# Reading a minibinder interface on an Alicyclobacillus ABC transporter-related protein

The binder covers a stretch of strands, loops and helices on an ABC transporter-related protein from Alicyclobacillus, where nonpolar patches lie among polar and charged groups. It is a 72-residue minibinder that meets this surface mainly through its second helix and the loop after it. All structures and outcomes here are computed rather than measured, with effects on binding predicted from modelled interfaces.

Target sequence: MKPILKLEGVTKVYSSGTRHQMVLRDVNLSVFEGEFLAVVGPSGGGKSTLLNILGCLITPDNGSYFVHGKKVNWKSTRQLSHLRGGVLATVFQGFELVSHWAVSENVEVGLRMRSIPKGKRIQTVIEMLRKVGMVQHIHKYPNELSGGEQQRVAIARALCTDPQVLLADEPTGNLDPENTKEILAIFRNLHEQGKTIVMVTHDMKVAEQAQRVVTLRGGRLESGMGFGASDEYA

Starting binder sequence: MSLKEILREILMEIMEKVFKKKFKGREEITEQEIEKFRAKFVRLNILFAPDPDLEFELTDEEIERFKKKLKQ

Here is the predicted structure of the unmutated complex.
């Protein structure tokens, strides 16, 4: 079986004055279609950088990245745009809703920018809000919502592009335990429907929701840590 | 105002709030943090308009402007 995402020898370095920090060190990772993978590790250990490379948002300094077996060409604006807009979607910890737009307006934004007719936009918004349990709040504004409700709106917004891979960056990090449980149930349900999910988190209780857990420590992925350990380089 | 200009204004408004929330009280912001911030901008741009003709990046001048506003 061929991986849907594959990193080979990926390295990322940052500089601060005369200091250099290798945030990712020869990272090798394969993610298979329909897989739910969690990457765990300490804050500042490179998890978000890894996820952003997978999302085609940050360019690695060395190594190769393959999506559907096709090598990513980091100088190809057209390829990167296609991957970012049609294949990969990211859910961030911070929601980033437009505060003066209603829930419906936040969710539909990508459809509106593509000039999708209003009738079809409304249908899609209702469908996406149903998937996250927020139809009853379609006319509310972000300041009327809990953090968990705002994250559900952000997930619905991300789903509007019908991505093949959902990349989640600490998606429950701002949430209390009850809302965390609810958001994780949404991700579990999306996975059961066939979505590929890669989630980064520092919380092992969150990581336990995944089929496979890998640890990023000192810029390197470690084999065999946590639940469902396997040979990650295969 | 064109659709592209409207989109950019919305994104800049969001990113200003994000920058202040993330970096309030900071005297130094690392290269890594700036690159992650730029990545968030691109991500929101694509969420709002998944169209290559509507993609744009934050300029260095815009980043410096955000830093300047932290000192106010």
């Amino acid at each position: 079986m061929k991986p849907i995402l594959k990193l080979e020898g990926v390295t990322k370095v940052y500089s601060s004055g005369t200091r250099h920090q290798m945030v990712l060190r020869d990272v090798n990772l394969s993610v298979f279609e329909g897989e739910f993978l969690a990457v765990v590790g300490p804050s500042g250990g490179g998890k978000s950088t890894l996820l952003n490379i997978l999302g085609c948002l940050i360019t690695p300094d060395n190594g190769s990245y393959f999506v559907h077996g096709k090598k990513v060409n980091w100088k190809s604006t057209r390829q990167l745009s296609h991957l970012r807009g049609g294949v990969l979607a990211t859910v961030f910890q911070g929601f980033e809703l437009v505060s003066h737009w209603a829930v419906s307006e936040n969710v539909e934004v990508g459809l509106r920018m593509r000039s999708i007719p209003k009738g079809k936009r409304i249908q899609t918004v209702i469908e996406m809000l149903r998937k996250v349990g927020m139809v009853q709040h379609i006319h509310k504004y972000p300041n009327e919502l809990s953090g968990g409700e705002q994250q559900r709106v952000a997930i619905a917004r991300a789903l509007c592009t019908d991505p093949q891979v959902l990349l989640a960056d600490e998606p429950t990090g701002n949430l209390d335990p009850e809302n965390t449980k609810e958001i994780l149930a949404i991700f579990r349900n999306l996975h059961e429907q066939g979505k590929t999910i890669v989630m980064v988190t520092h919380d092992m209780k969150v990581a336990e929701q995944a089929q496979r857990v890998v640890t990023l420590r000192g810029g390197r992925l470690e084999s065999g840590m946590g639940f469902g350990a396997s040979d990650e380089y295969a | 105002m064109s659709l592209k200009e409207i989109l950019r204004e919305i994104l800049m408004e969001i990113m200003e709030k994000v920058f202040k929330k993330k970096f309030k009280g900071r005297e130094e912001i690392t290269e890594q943090e700036i690159e992650k911030f730029r990545a968030k901008f691109v991500r929101l741009n694509i969420l709002f308009a998944p169209d290559p003709d509507l993609e744009f990046e934050l300029t260095d001048e815009e980043i410096e402007r955000f830093k300047k506003k932290l000192k106010q």

Each variant is compared with the parent sequence, meaning the best design so far. Replacements are always in the binder.

## L44I, F48R and E55G

In helix 2, L44 touches target E96 and F48 lies against target V98 and V109, while loop residue E55 bonds to target S81 and R84. What happens with L44I, F48R and E55G?

The variant ranks lower, and no reliable pose emerges. Putting a charge on a nonpolar patch and removing a salt bridge are both plausible causes.

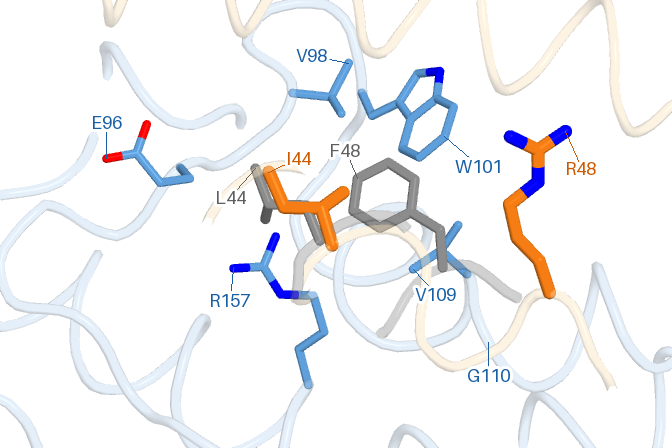
F48R and L44I are overlaid on the parent's pose near target E96, V98 and V109, with old side chains gray, new ones orange and target residues blue. Dashes in these pictures mark polar contacts in a single prediction; a bond that most other predictions lack is treated as absent in the text.

## L7S, K36F and A49I

L7 in helix 1 and A49 in the loop both touch target M113, and K36 in helix 2 meets target S48. How do L7S, K36F and A49I fare?

Together they are predicted to be harmful. The binder's placement is too uncertain for contacts to explain why.

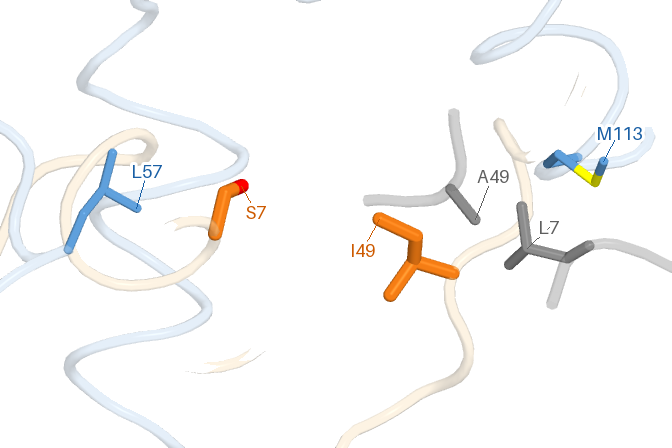
A49I and L7S are overlaid on the parent's pose, with target L57 and M113.

## K36E, A39I and P50Y

K36 contacts target S48, A39 in the same helix faces target L57 and I58, and loop residue P50 meets target G85 and R114. Where do K36E, A39I and P50Y leave the design?

It ranks lower, again without a dependable pose. Larger side chains at 39 and 50 might crowd the interface, although the charge reversal could also matter.

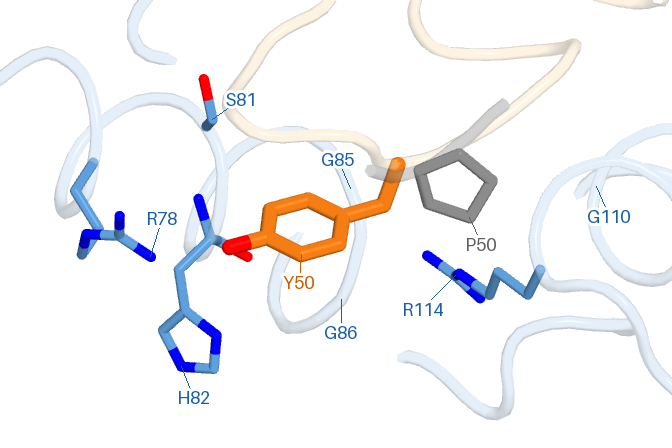
P50Y is shown with target G85, G110 and R114.

## K36L

What if K36L alone replaces the lysine resting against target S48?

This variant ranks far higher and becomes the parent sequence. L36 touches the same serine, so the gain probably reflects side-chain chemistry. Leucine can cover this spot without the cost of drawing a charged group out of water.

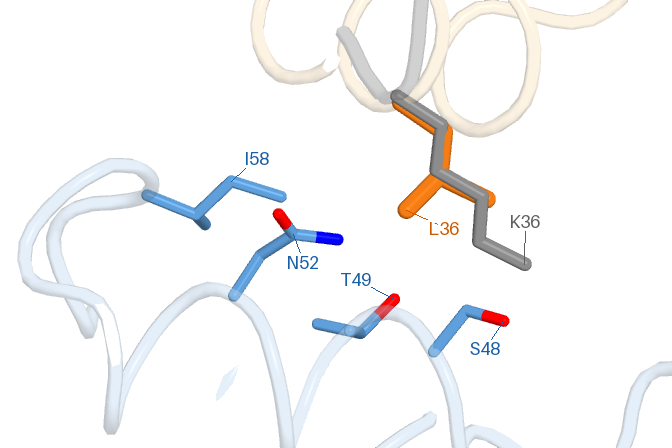
K36L appears among target S48, T49, N52 and I58.

## V42L and F48M

Further along helix 2, V42 touches target L57, and F48 contacts target V98, V109 and R157. What do V42L and F48M do?

The pair is predicted to be helpful and is carried forward. L42 keeps target L57 and adds R84, while M48 lies against target W101 and V109. Elsewhere, R43 loses a hydrogen bond to target N52, and P50 leaves target G85. Leucine's longer reach or methionine's flexibility may improve the fit, but their shares cannot be separated.

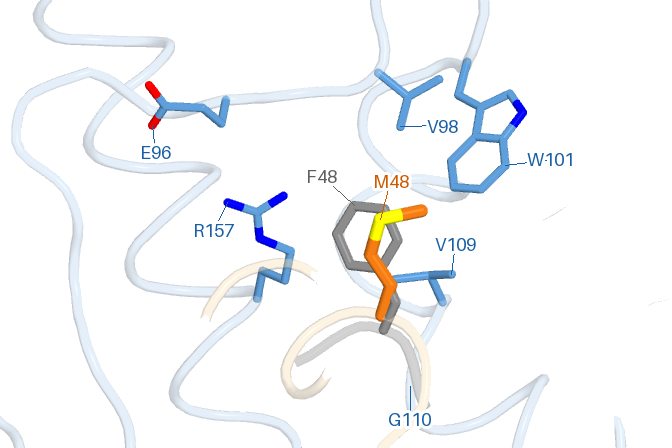
F48M is drawn with target V98, W101, V109 and R157.

## R43Q, L47V and F56L

In helix 2, R43 lies across target L57, T90 and F92, and L47 touches target A158. Loop residue F56 has no lasting target contact. How does the design respond to R43Q, L47V and F56L?

It ranks higher, and all three replacements enter the parent sequence. Q43 keeps arginine's neighbours and hydrogen bonds to the backbone of target T90. V47 touches target R157 as well as A158, L56 finds no steady partner, and M48 loses target W101. A neutral amide may suit this partly nonpolar site better than a charge, though no replacement is isolated.

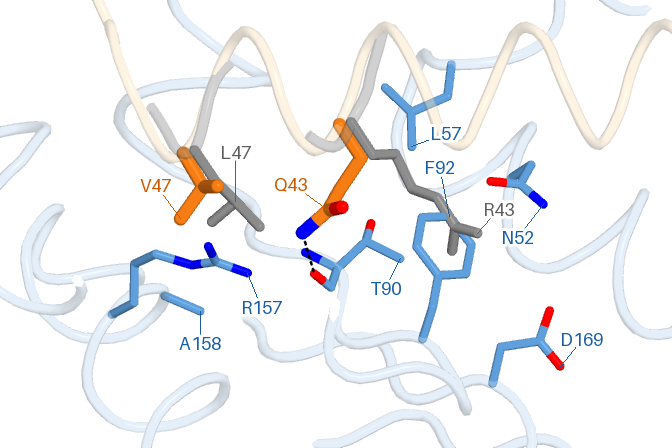
R43Q and L47V are shown with target L57, T90, F92, R157 and A158.

## E31V

Early in helix 2, E31 leans on target Y14 and hydrogen bonds to the backbone of target S15. Does E31V change the ranking?

It is predicted to be harmless, with no advantage, so the parent sequence stays. V31 only grazes target Y14, S15 and S16, suggesting that the glutamate's contacts contribute little.

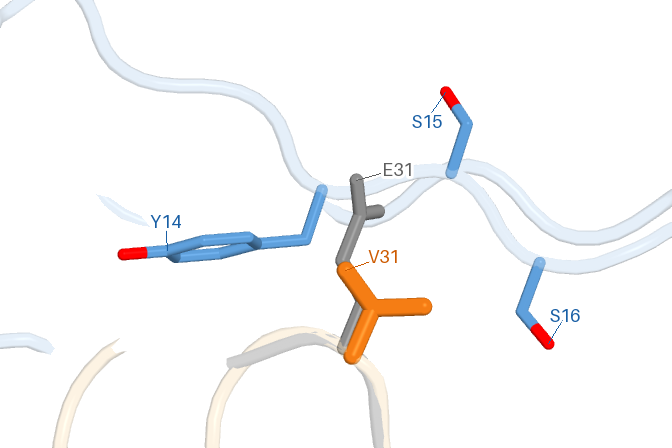
E31V sits beside target Y14, S15 and S16.

## Q32E, A39S and E55A

Q32 in helix 2 touches target Y14 and hydrogen bonds to target T49 and the G45 backbone. A39 nestles against target N52, L57 and I58, and E55 bonds to target S81 and R84. What follows from Q32E, A39S and E55A?

The combination ranks lower. E32 keeps target Y14 and T49 and touches V23, but loses the G45 bond. S39 adds a hydrogen bond to target N52, while A55 and L42 both lose target R84, and the S81 bond disappears. The lost interactions likely outweigh the new ones.

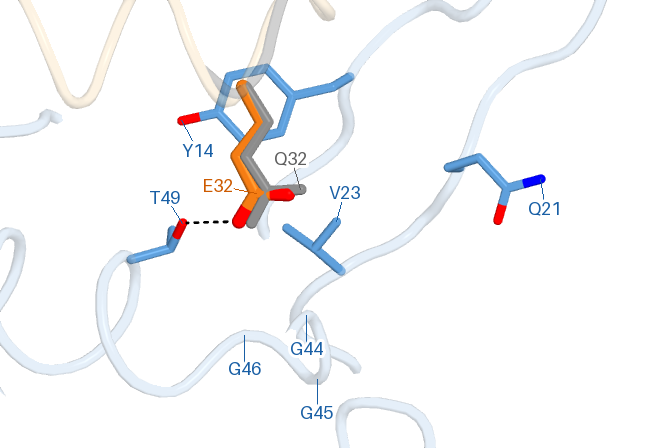
Q32E is pictured with target Y14, V23, G45 and T49.

## E28D and E31K

Loop residue E28 brushes target S16, and E31 contacts target Y14 and S15. What comes of shortening one with E28D and reversing the other's charge with E31K?

The ranking is about the same, and neither is kept. D28 has no stable contact, while K31 touches target S15 and bonds to its backbone. Position 31 appears not to need a negative charge.

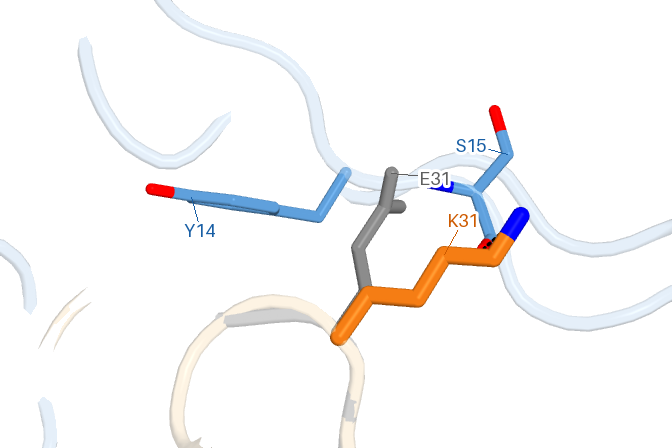
E31K is shown beside target Y14 and S15.

## E35W, Q43L and I46Y

E35 forms a salt bridge with target K12, hydrogen bonds to target Y14 and touches target I58. Also in helix 2, Q43 bonds to target T90 and I46 meets target R84. How do E35W, Q43L and I46Y compare?

They are predicted to be harmful. W35 and L43 keep their neighbours but lose the polar bonds, and Y46 touches target S81 and R84. Hydrogen bonds from binder E31, Q32 and E55 also vanish. Nonpolar contact seems a poor substitute for this network.

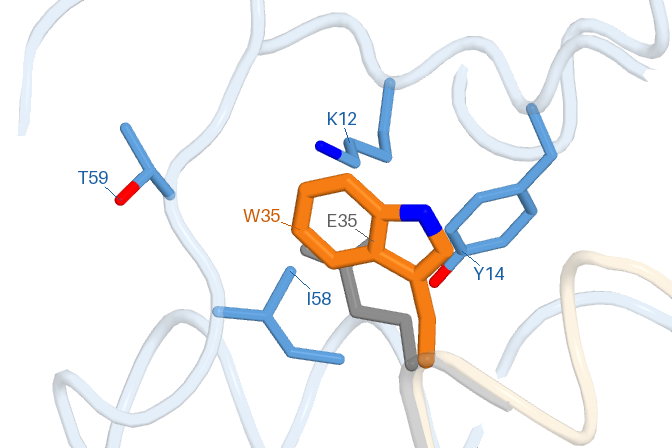
E35W appears with target K12, Y14 and I58.

## A39Y and M48L

A39 sits against target N52, L57 and I58, and M48 touches target V109. What is the effect of A39Y with M48L?

The variant ranks far lower. L48 still reaches target V109, but Y39 retains only target I58. Binder E31 and Q32 lose contacts, while helix 1 gains some with target V98, S99 and H100. Tyrosine may be too large for the alanine's space and shift the binder, though M48L could contribute.

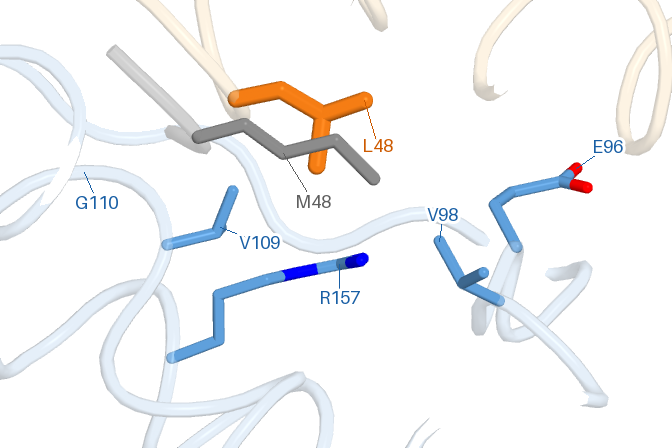
M48L is drawn near target V98, V109 and R157.

## L3V, V18Y and L36H

In helix 1, L3 touches target M113 and V18 touches target E96, while L36 covers target S48. Where does a variant with L3V, V18Y and L36H rank?

It comes out roughly level, leaving the parent sequence unchanged. V3 and Y18 keep the same partners. H36 contacts target S48, T49 and I58 and hydrogen bonds to T49, while A39 loses target N52. Histidine is often neutral, which fits the idea that position 36 favors an uncharged side chain.

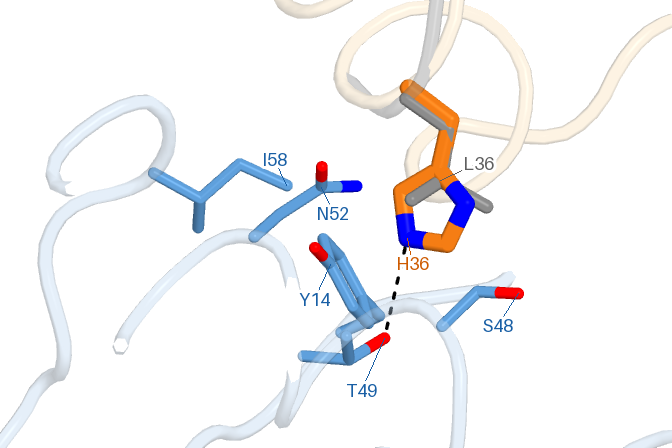
L36H is shown with target S48, T49, N52 and I58.

## E28S, E31I and E35F

E28 skims target S16, E31 contacts target Y14 and S15, and E35 engages target K12, Y14 and I58. What happens when E28S, E31I and E35F remove these acids?

The design ranks lower. S28 has no steady partner, I31 and F35 touch only target Y14, and Q32 loses its bond to target G45. Since positions 28 and 31 tolerate other replacements, losing E35's polar bonds is the likeliest cause.

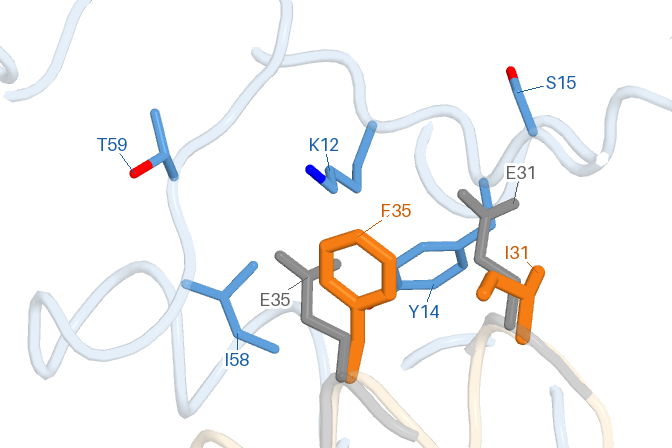
E35F and E31I are pictured with target K12, Y14, S15 and I58.

## L36K and K40L

L36 rests on target S48. A helical turn away, K40 lies against target F92 and forms a salt bridge with target E96. How do L36K and K40L fare?

The exchange is predicted to be harmful. K36 still meets target S48, L40 keeps only target F92, and Q32's bond to target G45 disappears. Lysine's return at 36 probably hurts, so the cost of the missing salt bridge remains unclear.

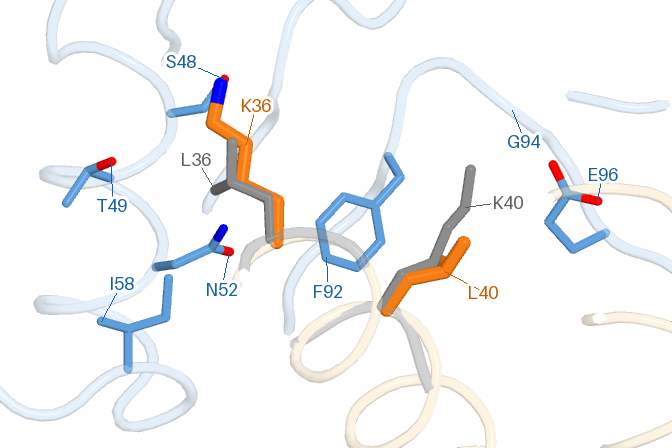
L36K and K40L appear with target S48, F92 and E96.

## K40I, M48I and P50L

K40 contacts target F92 and E96, M48 meets target V109, and P50 now lies against target G110, R114 and T161. What results from K40I, M48I and P50L?

This set ranks far lower. I40 keeps target F92 without the salt bridge, I48 keeps target V109, and L50 merely grazes target M113. Helix 2 loses other contacts as helix 1 gains some. The binder may be settling differently without the proline and the charge pair.

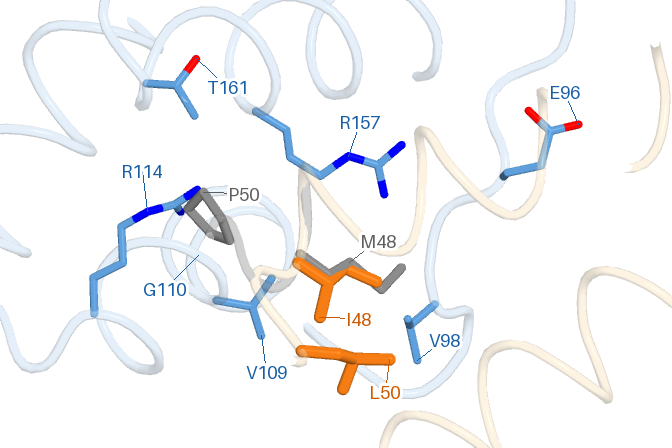
M48I and P50L are shown with target V109, G110, R114 and T161.

## P50Q

What does P50Q alone do to the loop's hold on target G110, R114 and T161?

It is predicted to be harmful, even though Q50 keeps those neighbours and adds a hydrogen bond to target R114. A49 loses target M113, while binder K4 and I10 gain contacts. Proline's rigid ring may shape the loop in a way that an extra bond cannot replace.

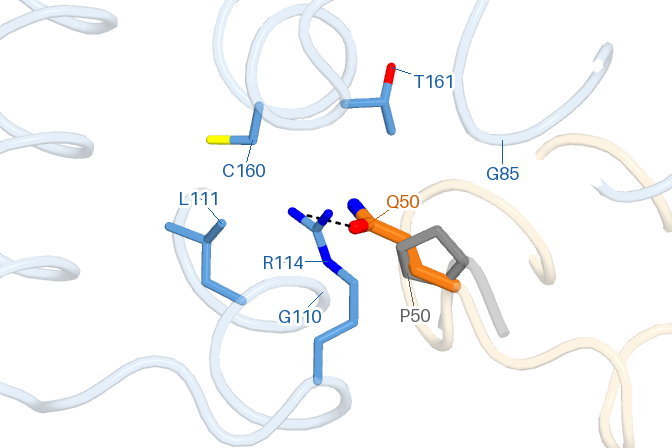
P50Q is drawn among target G110, R114 and T161.

## L36Q and E55A

L36 touches target S48, while E55 hydrogen bonds to target S81 and forms a salt bridge with target R84. How does the design fare with L36Q and E55A?

It ranks lower. Q36 trades target S48 for a hydrogen bond to T49, and A55 has no lasting contact. Q32 loses target G45 and A49 loses target M113, although helix 1 gains contacts. Either replacement could be responsible, but every variant lacking E55 ranks lower, suggesting that its bonds matter.

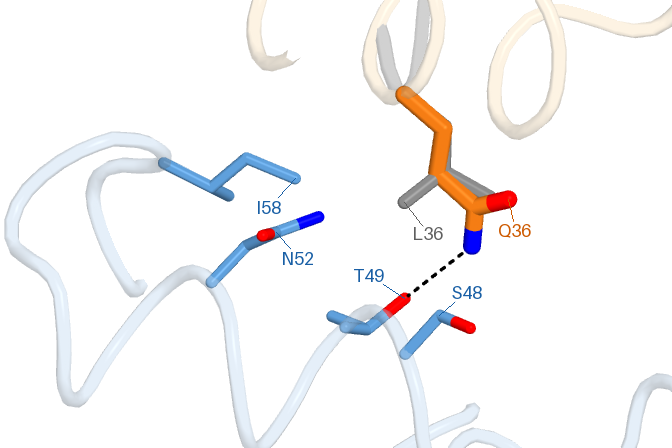
L36Q sits near target S48, T49, N52 and I58.

## What the predictions favor

The best design carries K36L, V42L, R43Q, L47V, F48M and F56L. It ranks far higher than the start, and its interface is modelled with confidence.

Final binder sequence: MSLKEILREILMEIMEKVFKKKFKGREEITEQEIELFRAKFLQLNIVMAPDPDLELELTDEEIERFKKKLKQ

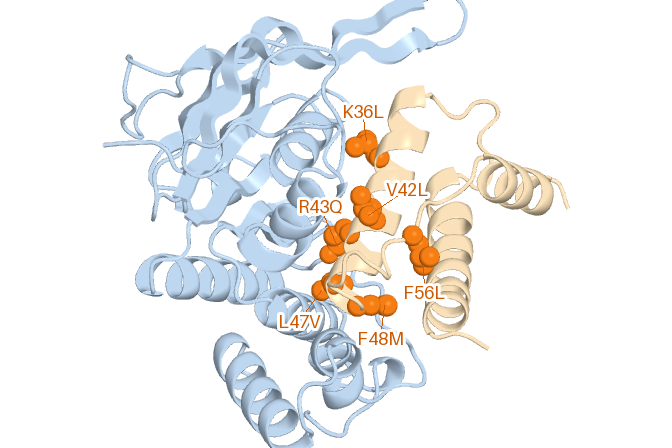
The final complex shows the target in pale blue and the binder in pale orange, with side chains that differ from the start as orange spheres.

Helix 2 carries most of the interface. The clearest predicted preference is for an uncharged residue at binder position 36 that covers target S48, such as leucine. With less certainty, because these positions change in groups, the predictions favor a small residue at 39, glutamine at 43 facing the target T90 backbone, and nonpolar L42, V47 and M48.

Around this core, they favor keeping proline at 50, Q32's hydrogen bonds, and the charge pairs of E35 with target K12, E55 with target R84 and, more tentatively, K40 with target E96. Position 31 is permissive. The changes they weigh against are a charge at 36, bulk at 39, possibly a charge at 48, and trading the salt bridges for nonpolar contact.